The binder covered a surface of large ribosomal subunit protein uL24 from Opitutus terrae where strands and short helices meet, bordered by a loop near the N terminus and a lysine-rich stretch near the C terminus.

Target sequence: MAQKFHVKRGDQVVVIAGSQKGKSGKVLEVLAAKQRARIEGVAMIKRHLKKSQEHPQGTIAEREGSVHISNLMLQSTFDASKRKKEAAPAKA

Starting design, a 67-residue minibinder: SEDQYVEAVKEFSEAELLEKIQIGRELVANARAKGLSSDIMNQALSWLHMVQTMYRVFLREKAANGQ

Co-folded model of the target and the binder:
Amino acid sequence: MAQKFHVKRGDQVVVIAGSQKGKSGKVLEVLAAKQRARIEGVAMIKRHLKKSQEHPQGTIAEREGSVHISNLMLQSTFDASKRKKEAAPAKA
Amino acid sequence: SEDQYVEAVKEFSEAELLEKIQIGRELVANARAKGLSSDIMNQALSWLHMVQTMYRVFLREKAANGQ
Repeated sequence: MAQKFHVKRGDQVVVIAGSQKGKSGKVLEVLAAKQRARIEGVAMIKRHLKKSQEHPQGTIAEREGSVHISNLMLQSTFDASKRKKEAAPAKA
Repeated sequence: SEDQYVEAVKEFSEAELLEKIQIGRELVANARAKGLSSDIMNQALSWLHMVQTMYRVFLREKAANGQ
């Protein structure tokens, strides 16, 4: 089954809507069945990692939660397409 | 197709979907006005098409569930 989305692993994206609006990062993984993606540094959650020889009782790590792809846009597309105020983004 | 969005639209309100559509329309309009590359235009159009499809699925599911 071919699932085509406007983002893929490795793309630089920005969150344009939802609770993470305004954040950006590189796509780490696309969860095609759920239409979600994990973005570097976005929607961070804590997870218990399973037991291993190095961590017999497990450990807690932070990793990116998923964001629905309708909240994401390529950074290049968003930056180029946003309102004219981009002519003076952070300075005159 | 549309069936891929049936579960996803349950996560959003009608207002959120309409806001996404408005954002997409503005991005496409801006990209067209600026004469941006076909790559940028296609990405904006693809995003807009996705959220429009999600809204149509949302309305369909709402009607089917008697809301």

All structures and binding outcomes described here came from computation rather than experiment. In the starting model, binder helix 1 lay against target Q35, R36 and H68. Helix 2 ran from target S70 and N71 to the segment around S81, while helix 3 covered a patch including target H6, I16, S70 and M73. Each trial was built on the best design so far and judged against it.

In the first trial, N30D/A44L was predicted to preserve the affinity of the starting design. Binder N30 had hydrogen-bonded to the backbone of target S81, whereas aspartate only grazed S81 and K82. On helix 3, leucine turned a marginal contact with target T77 into packing against M73 and T77. A loss may have offset a gain, or neither may have mattered, and the pair was not kept.

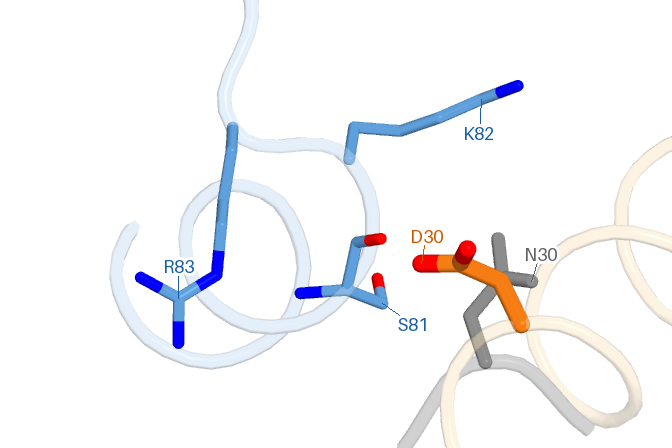
N30D, with the old side chain in gray, the new one in orange, and target S81, K82 and R83 in blue. These views use one predicted model apiece and draw its polar contacts as dashes; some don't hold up in repeat predictions, and the text doesn't count them.

For N30Y, the computed binding call was unchanged. The tyrosine on helix 2 gave up the bond to target S81 and merely brushed A80. Binder L27 exchanged target F78 and S81 for T77, and binder K34 lost its bond to the target A80 backbone. This region appeared to tolerate some rearrangement, and the starting design stood.

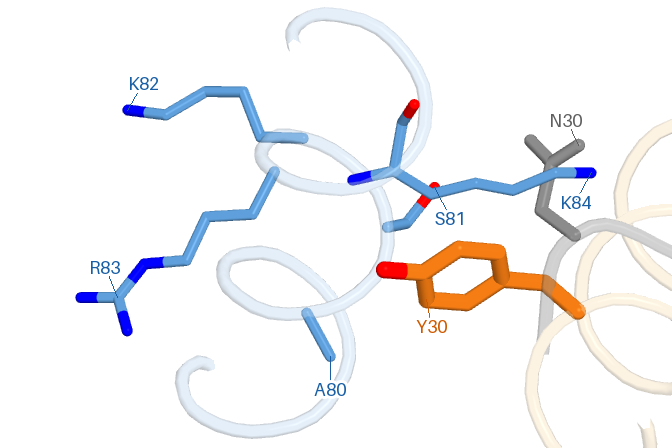
N30Y beside target residues A80 to K84.

Given E11K/K20E, the variant was expected to fall far short of the starting design in binding. Binder E11, on helix 1, had formed a salt bridge with target R36, and binder K20, on helix 2, had hydrogen-bonded to target S70 and N71. The variant could not be placed reliably. Lysine could repel the arginine, and glutamate cannot replace lysine as a hydrogen-bond donor, but the effects of the two reversals were not separable.

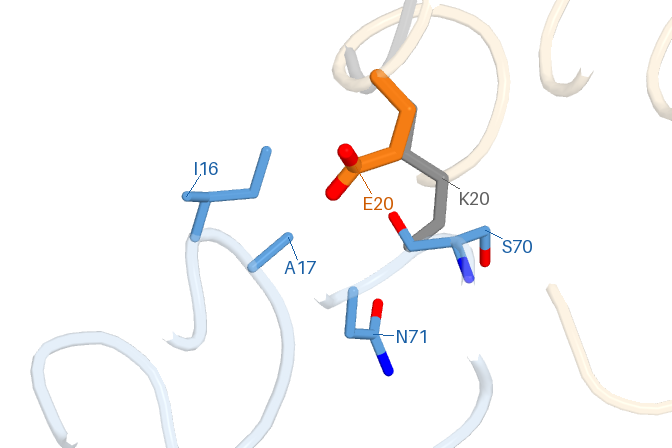
K20E, with the variant laid onto the earlier design's pose, near target I16, A17, S70 and N71.

The modelled effect of K20F/L27V on target engagement was a large reduction, and no dependable binding geometry emerged. Phenylalanine lacks the amine through which binder K20 had engaged target S70 and N71. Valine, further along helix 2, is shorter than the leucine that had rested on target M73, F78 and S81. Either substitution could have been responsible, and both were discarded.

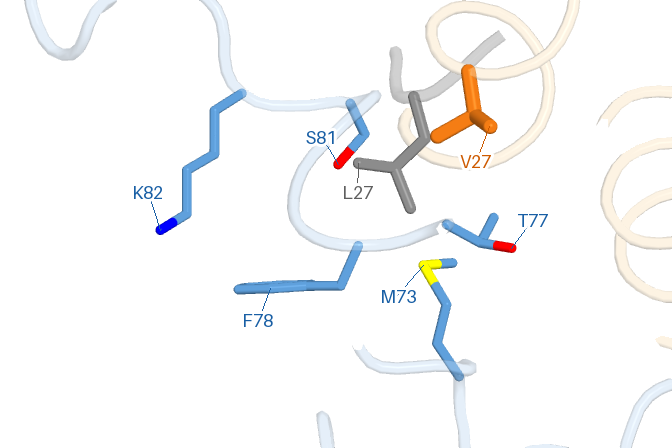
L27V with target M73, T77, F78, S81 and K82.

In comparison to the starting design, the binder carrying K34Q showed no change in predicted affinity. The lysine on helix 2 had hydrogen-bonded to the target backbone at A80 and K82. Glutamine retained only the bond to A80, which suggested that the other was dispensable. The substitution was not adopted.

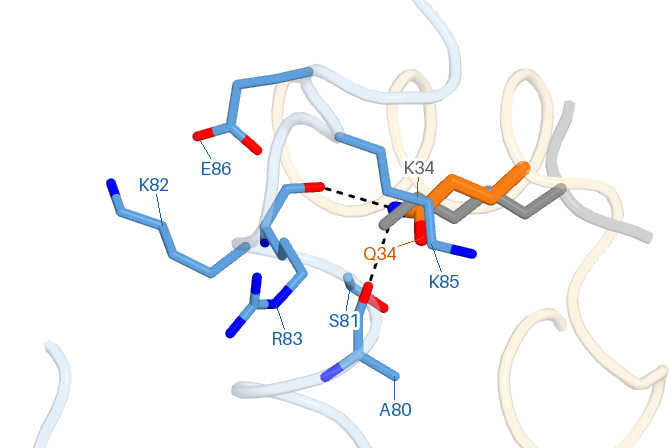
K34Q near target A80 to R83, K85 and E86.

F12T was predicted to leave affinity as it was. Binder F12, in the loop after helix 1, had leaned on target H68, while the smaller threonine made no lasting target contact. The ring may have added little because binder A8 and M54 also met that histidine. Phenylalanine was retained.

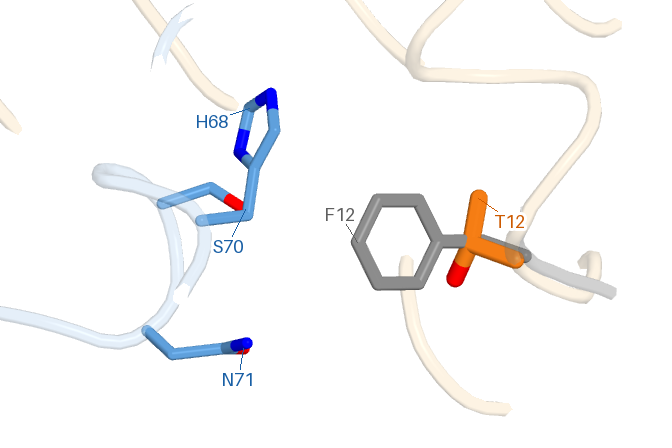
F12T with target H68, S70 and N71.

The computed call for Y5F was one of unchanged binding. Both aromatic side chains on helix 1 packed against target Q35, so the tyrosine hydroxyl seemed unimportant there. The starting design remained the best so far.

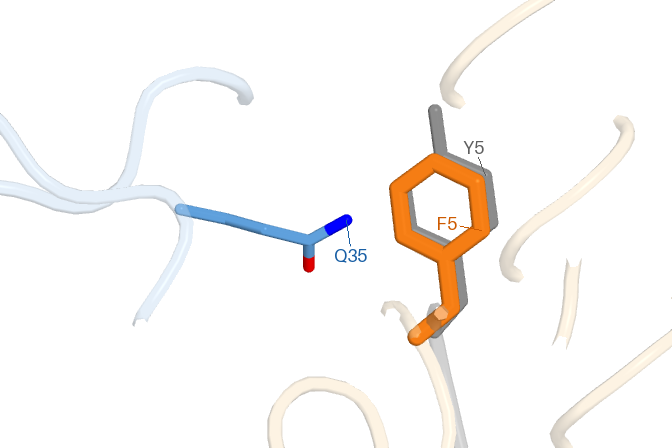
Y5F next to target Q35.

With M50E, the variant was expected to bind less well than the starting design. Binder M50, on helix 3, had nestled against target H6, I69 and S70. Glutamate hydrogen-bonded to H6 but packed only against I69. Elsewhere, binder Y5 gained contact with target H68, and binder K20 stopped packing against target S70. The new bond probably failed to repay the lost packing and the cost of partly burying a charge, and methionine stayed.

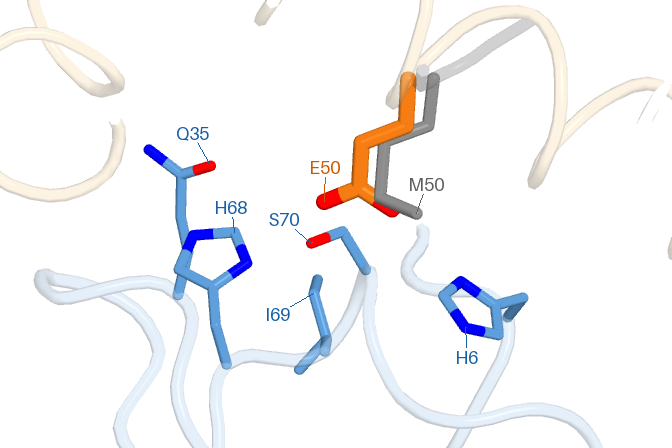
M50E among target H6, Q35, H68, I69 and S70.

A31D/M54F reduced predicted engagement of the target and was set aside. Binder A31, on helix 2, had lightly touched target S81, and binder M54, on helix 3, had lain against target H68 and S70. The variant's position was too uncertain to assign new contacts. A charge in tight quarters or a rigid ring replacing a flexible chain could each have been at fault.

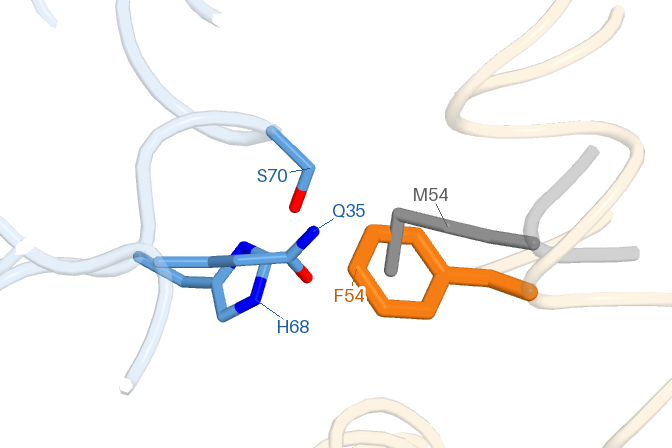
M54F with target Q35, H68 and S70.

Relative to the starting design, the binder carrying Q43Y showed similar modelled affinity. The glutamine on helix 3 had contacted target L74 and T77. Tyrosine kept these, reached target H6 and M73, and hydrogen-bonded to the L74 backbone. However, binder L27 lost its packing against target F78 and S81, which may have cancelled the benefit. The tyrosine was not kept.

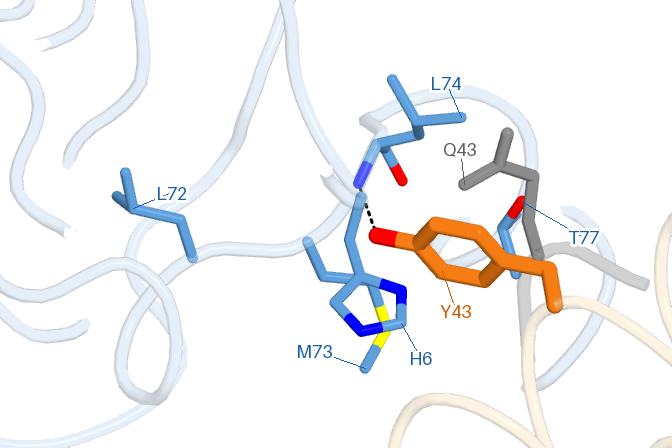
Q43Y with target H6, L72, M73, L74 and T77.

L27N/M50T was predicted to reduce affinity and was rejected. It placed smaller, polar side chains where binder L27 had met target M73, F78 and S81 and where binder M50 had met target H6, I69 and S70. No trustworthy model of the complex resulted, so lost hydrophobic packing, at either site or both, remained an inference.

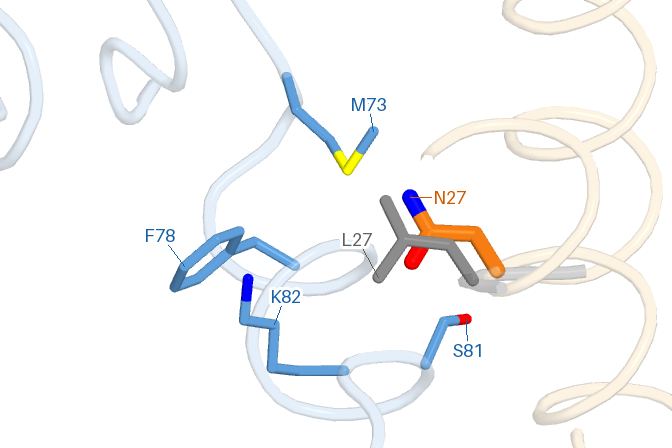
L27N with target M73, F78, S81 and K82.

For W47Y, the computed call was improved binding, and this variant became the best design so far. Tyrosine on helix 3 preserved the tryptophan's packing against target H6, I16, S70 and M73 and its hydrogen bond to the S70 backbone. The bond to the target L72 backbone disappeared, as did contact between binder L27 and target F78. The smaller ring may have fitted more easily, but the contacts alone did not explain the gain.

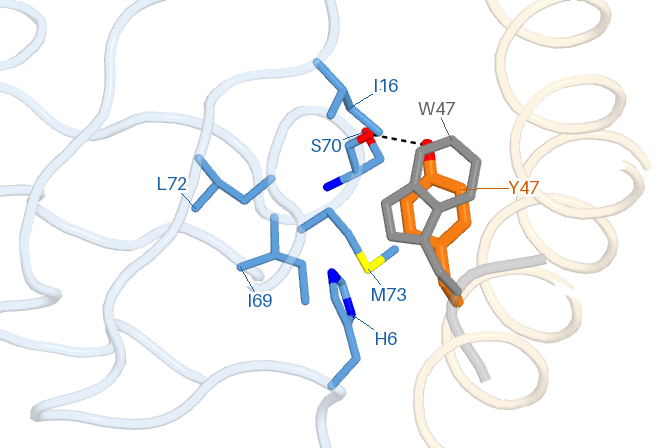
W47Y among target H6, I16, I69, S70, L72 and M73.

Given Q4T, the variant was expected to equal the W47Y design in binding. Threonine on helix 1 lost the glutamine's side-chain hydrogen bond to target Q35 but kept the one made by the binder backbone, which needs no particular side chain. Glutamine was left in place.

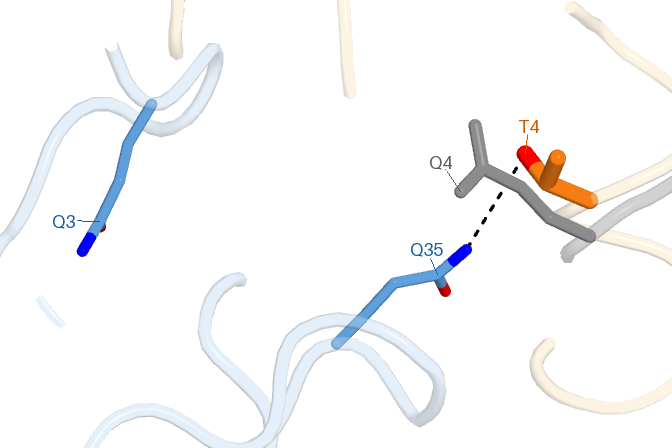
Q4T beside target Q3 and Q35.

The predicted effect of A31Q was weaker engagement than in the best design so far. Alanine had only skimmed target S81, and glutamine made similarly faint contacts with target T77, A80 and S81. These did not account for the loss, although a larger polar residue might be awkward on this face of helix 2, a reading compatible with A31D/M54F. Alanine was retained.

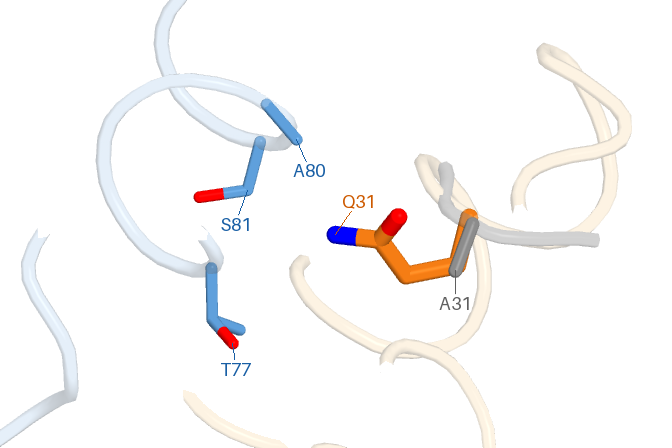
A31Q with target T77, A80 and S81.

Compared with the W47Y design, the binder carrying Q43R showed no change in computed affinity. Arginine still packed against target L74, and it traded a hydrogen bond to target T77 for one to the H6 backbone and a salt bridge with target D11. It also approached target K8, whose like charge may have offset these additions. It was not carried forward.

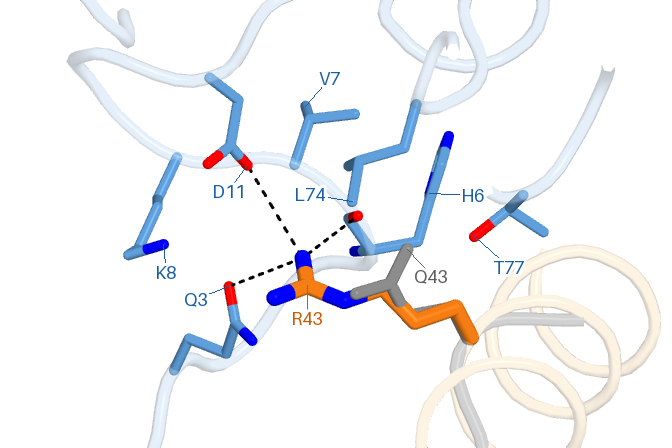
Q43R with target residues including H6, K8, D11, L74 and T77.

A44L/S46L was predicted to enhance affinity, and both substitutions joined W47Y in the best design so far. On helix 3, A44 had lacked a stable target contact and S46 had only grazed target F5 and H6. Binder L44 now packed against target M73 and T77, and binder L46 against target K4, F5 and H6. Binder L27 also gained target F78 and K82, while binder N30 ceased packing against target S81. Broader nonpolar coverage plausibly helped, but neither leucine was tested alone, since A44L had earlier been paired with N30D.

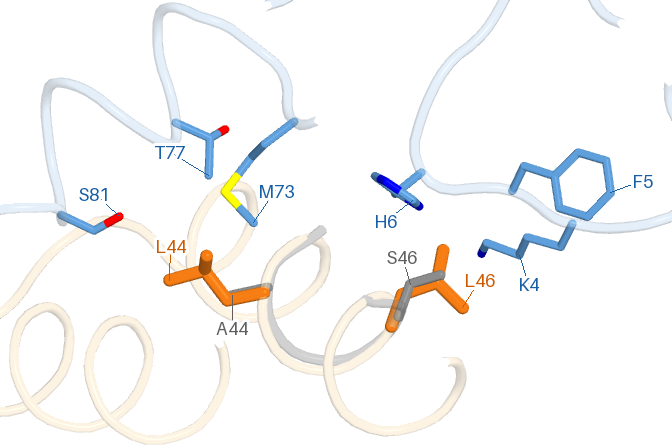
A44L/S46L with target K4, F5, H6, M73, T77 and S81.

For D3E, predicted binding was unchanged from the best design so far. Neither acidic residue made a persistent contact from helix 1 to the target, so the extra methylene presumably had nothing to engage. Aspartate stayed.

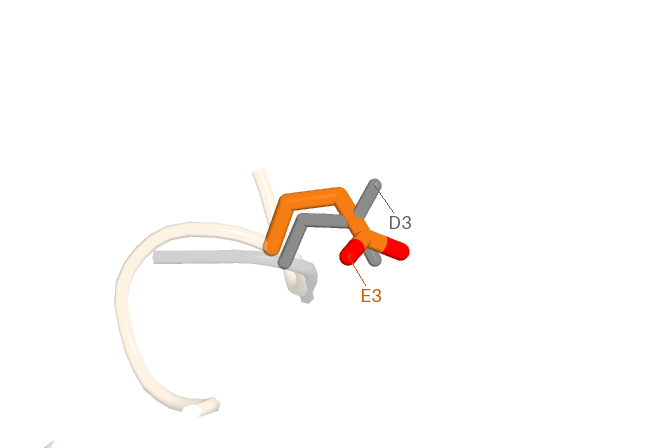
D3E, with no target residue near enough to be drawn.

Given Q43N, the variant was expected to surpass the best design so far in binding, and it was adopted. Glutamine had packed against target L74 and T77 and hydrogen-bonded to T77. Asparagine kept L74, left T77, and both packed against target H6 and bonded to its backbone. Binder K34 gained contact with target K85, while binder L46 lost target F5. Arginine had made a bond to the same backbone without benefit, so the advantage may have depended on a short, neutral side chain or on the newly added leucines.

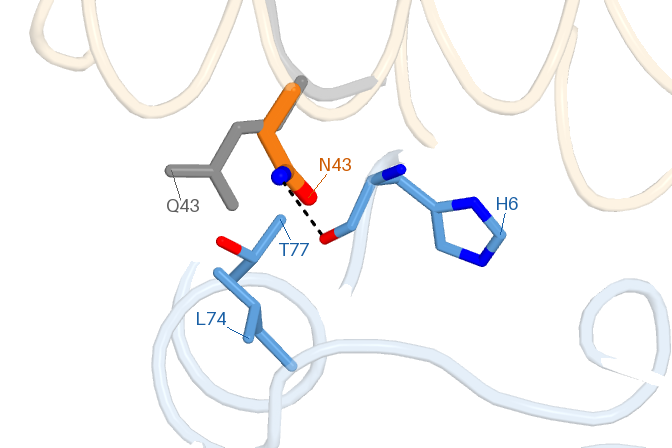
Q43N with target H6, L74 and T77.

The best design overall therefore carried Q43N/A44L/S46L/W47Y. It was predicted to bind far better than the starting design, and its interface was modelled with confidence.

Final sequence: SEDQYVEAVKEFSEAELLEKIQIGRELVANARAKGLSSDIMNNLLLYLHMVQTMYRVFLREKAANGQ

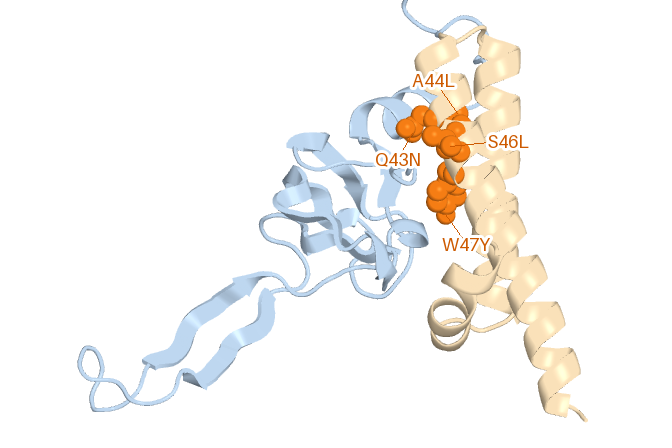
The whole final complex, with the target in pale blue, the binder in pale orange and the Q43N/A44L/S46L/W47Y side chains as orange spheres.

Taken together, the predictions favored a binder whose helix 3 presented a broad, largely nonpolar face to the target around H6, S70 and M73. On the binder, this meant tyrosine rather than tryptophan at 47, leucines together at 44 and 46, methionines at 50 and 54, and a short amide at 43 able to reach the target H6 backbone. Helix 2 supplied a lysine at 20 to hydrogen-bond with target S70 and N71 and a leucine at 27 to pack around target M73 and F78, while helix 1 set a glutamate at 11 opposite target R36. The evidence for binder positions 11, 20, 27 and 54 came only from paired substitutions.

The predictions argued against glutamate at binder position 50 and glutamine in place of the small alanine at 31. They also disfavored A31D/M54F and L27N/M50T and, most strongly, the pairs that removed K20. Binder positions 3, 4, 5, 12, 30 and 34 tolerated the substitutions tried, and bulkier residues at 43 added contacts without improving predicted binding.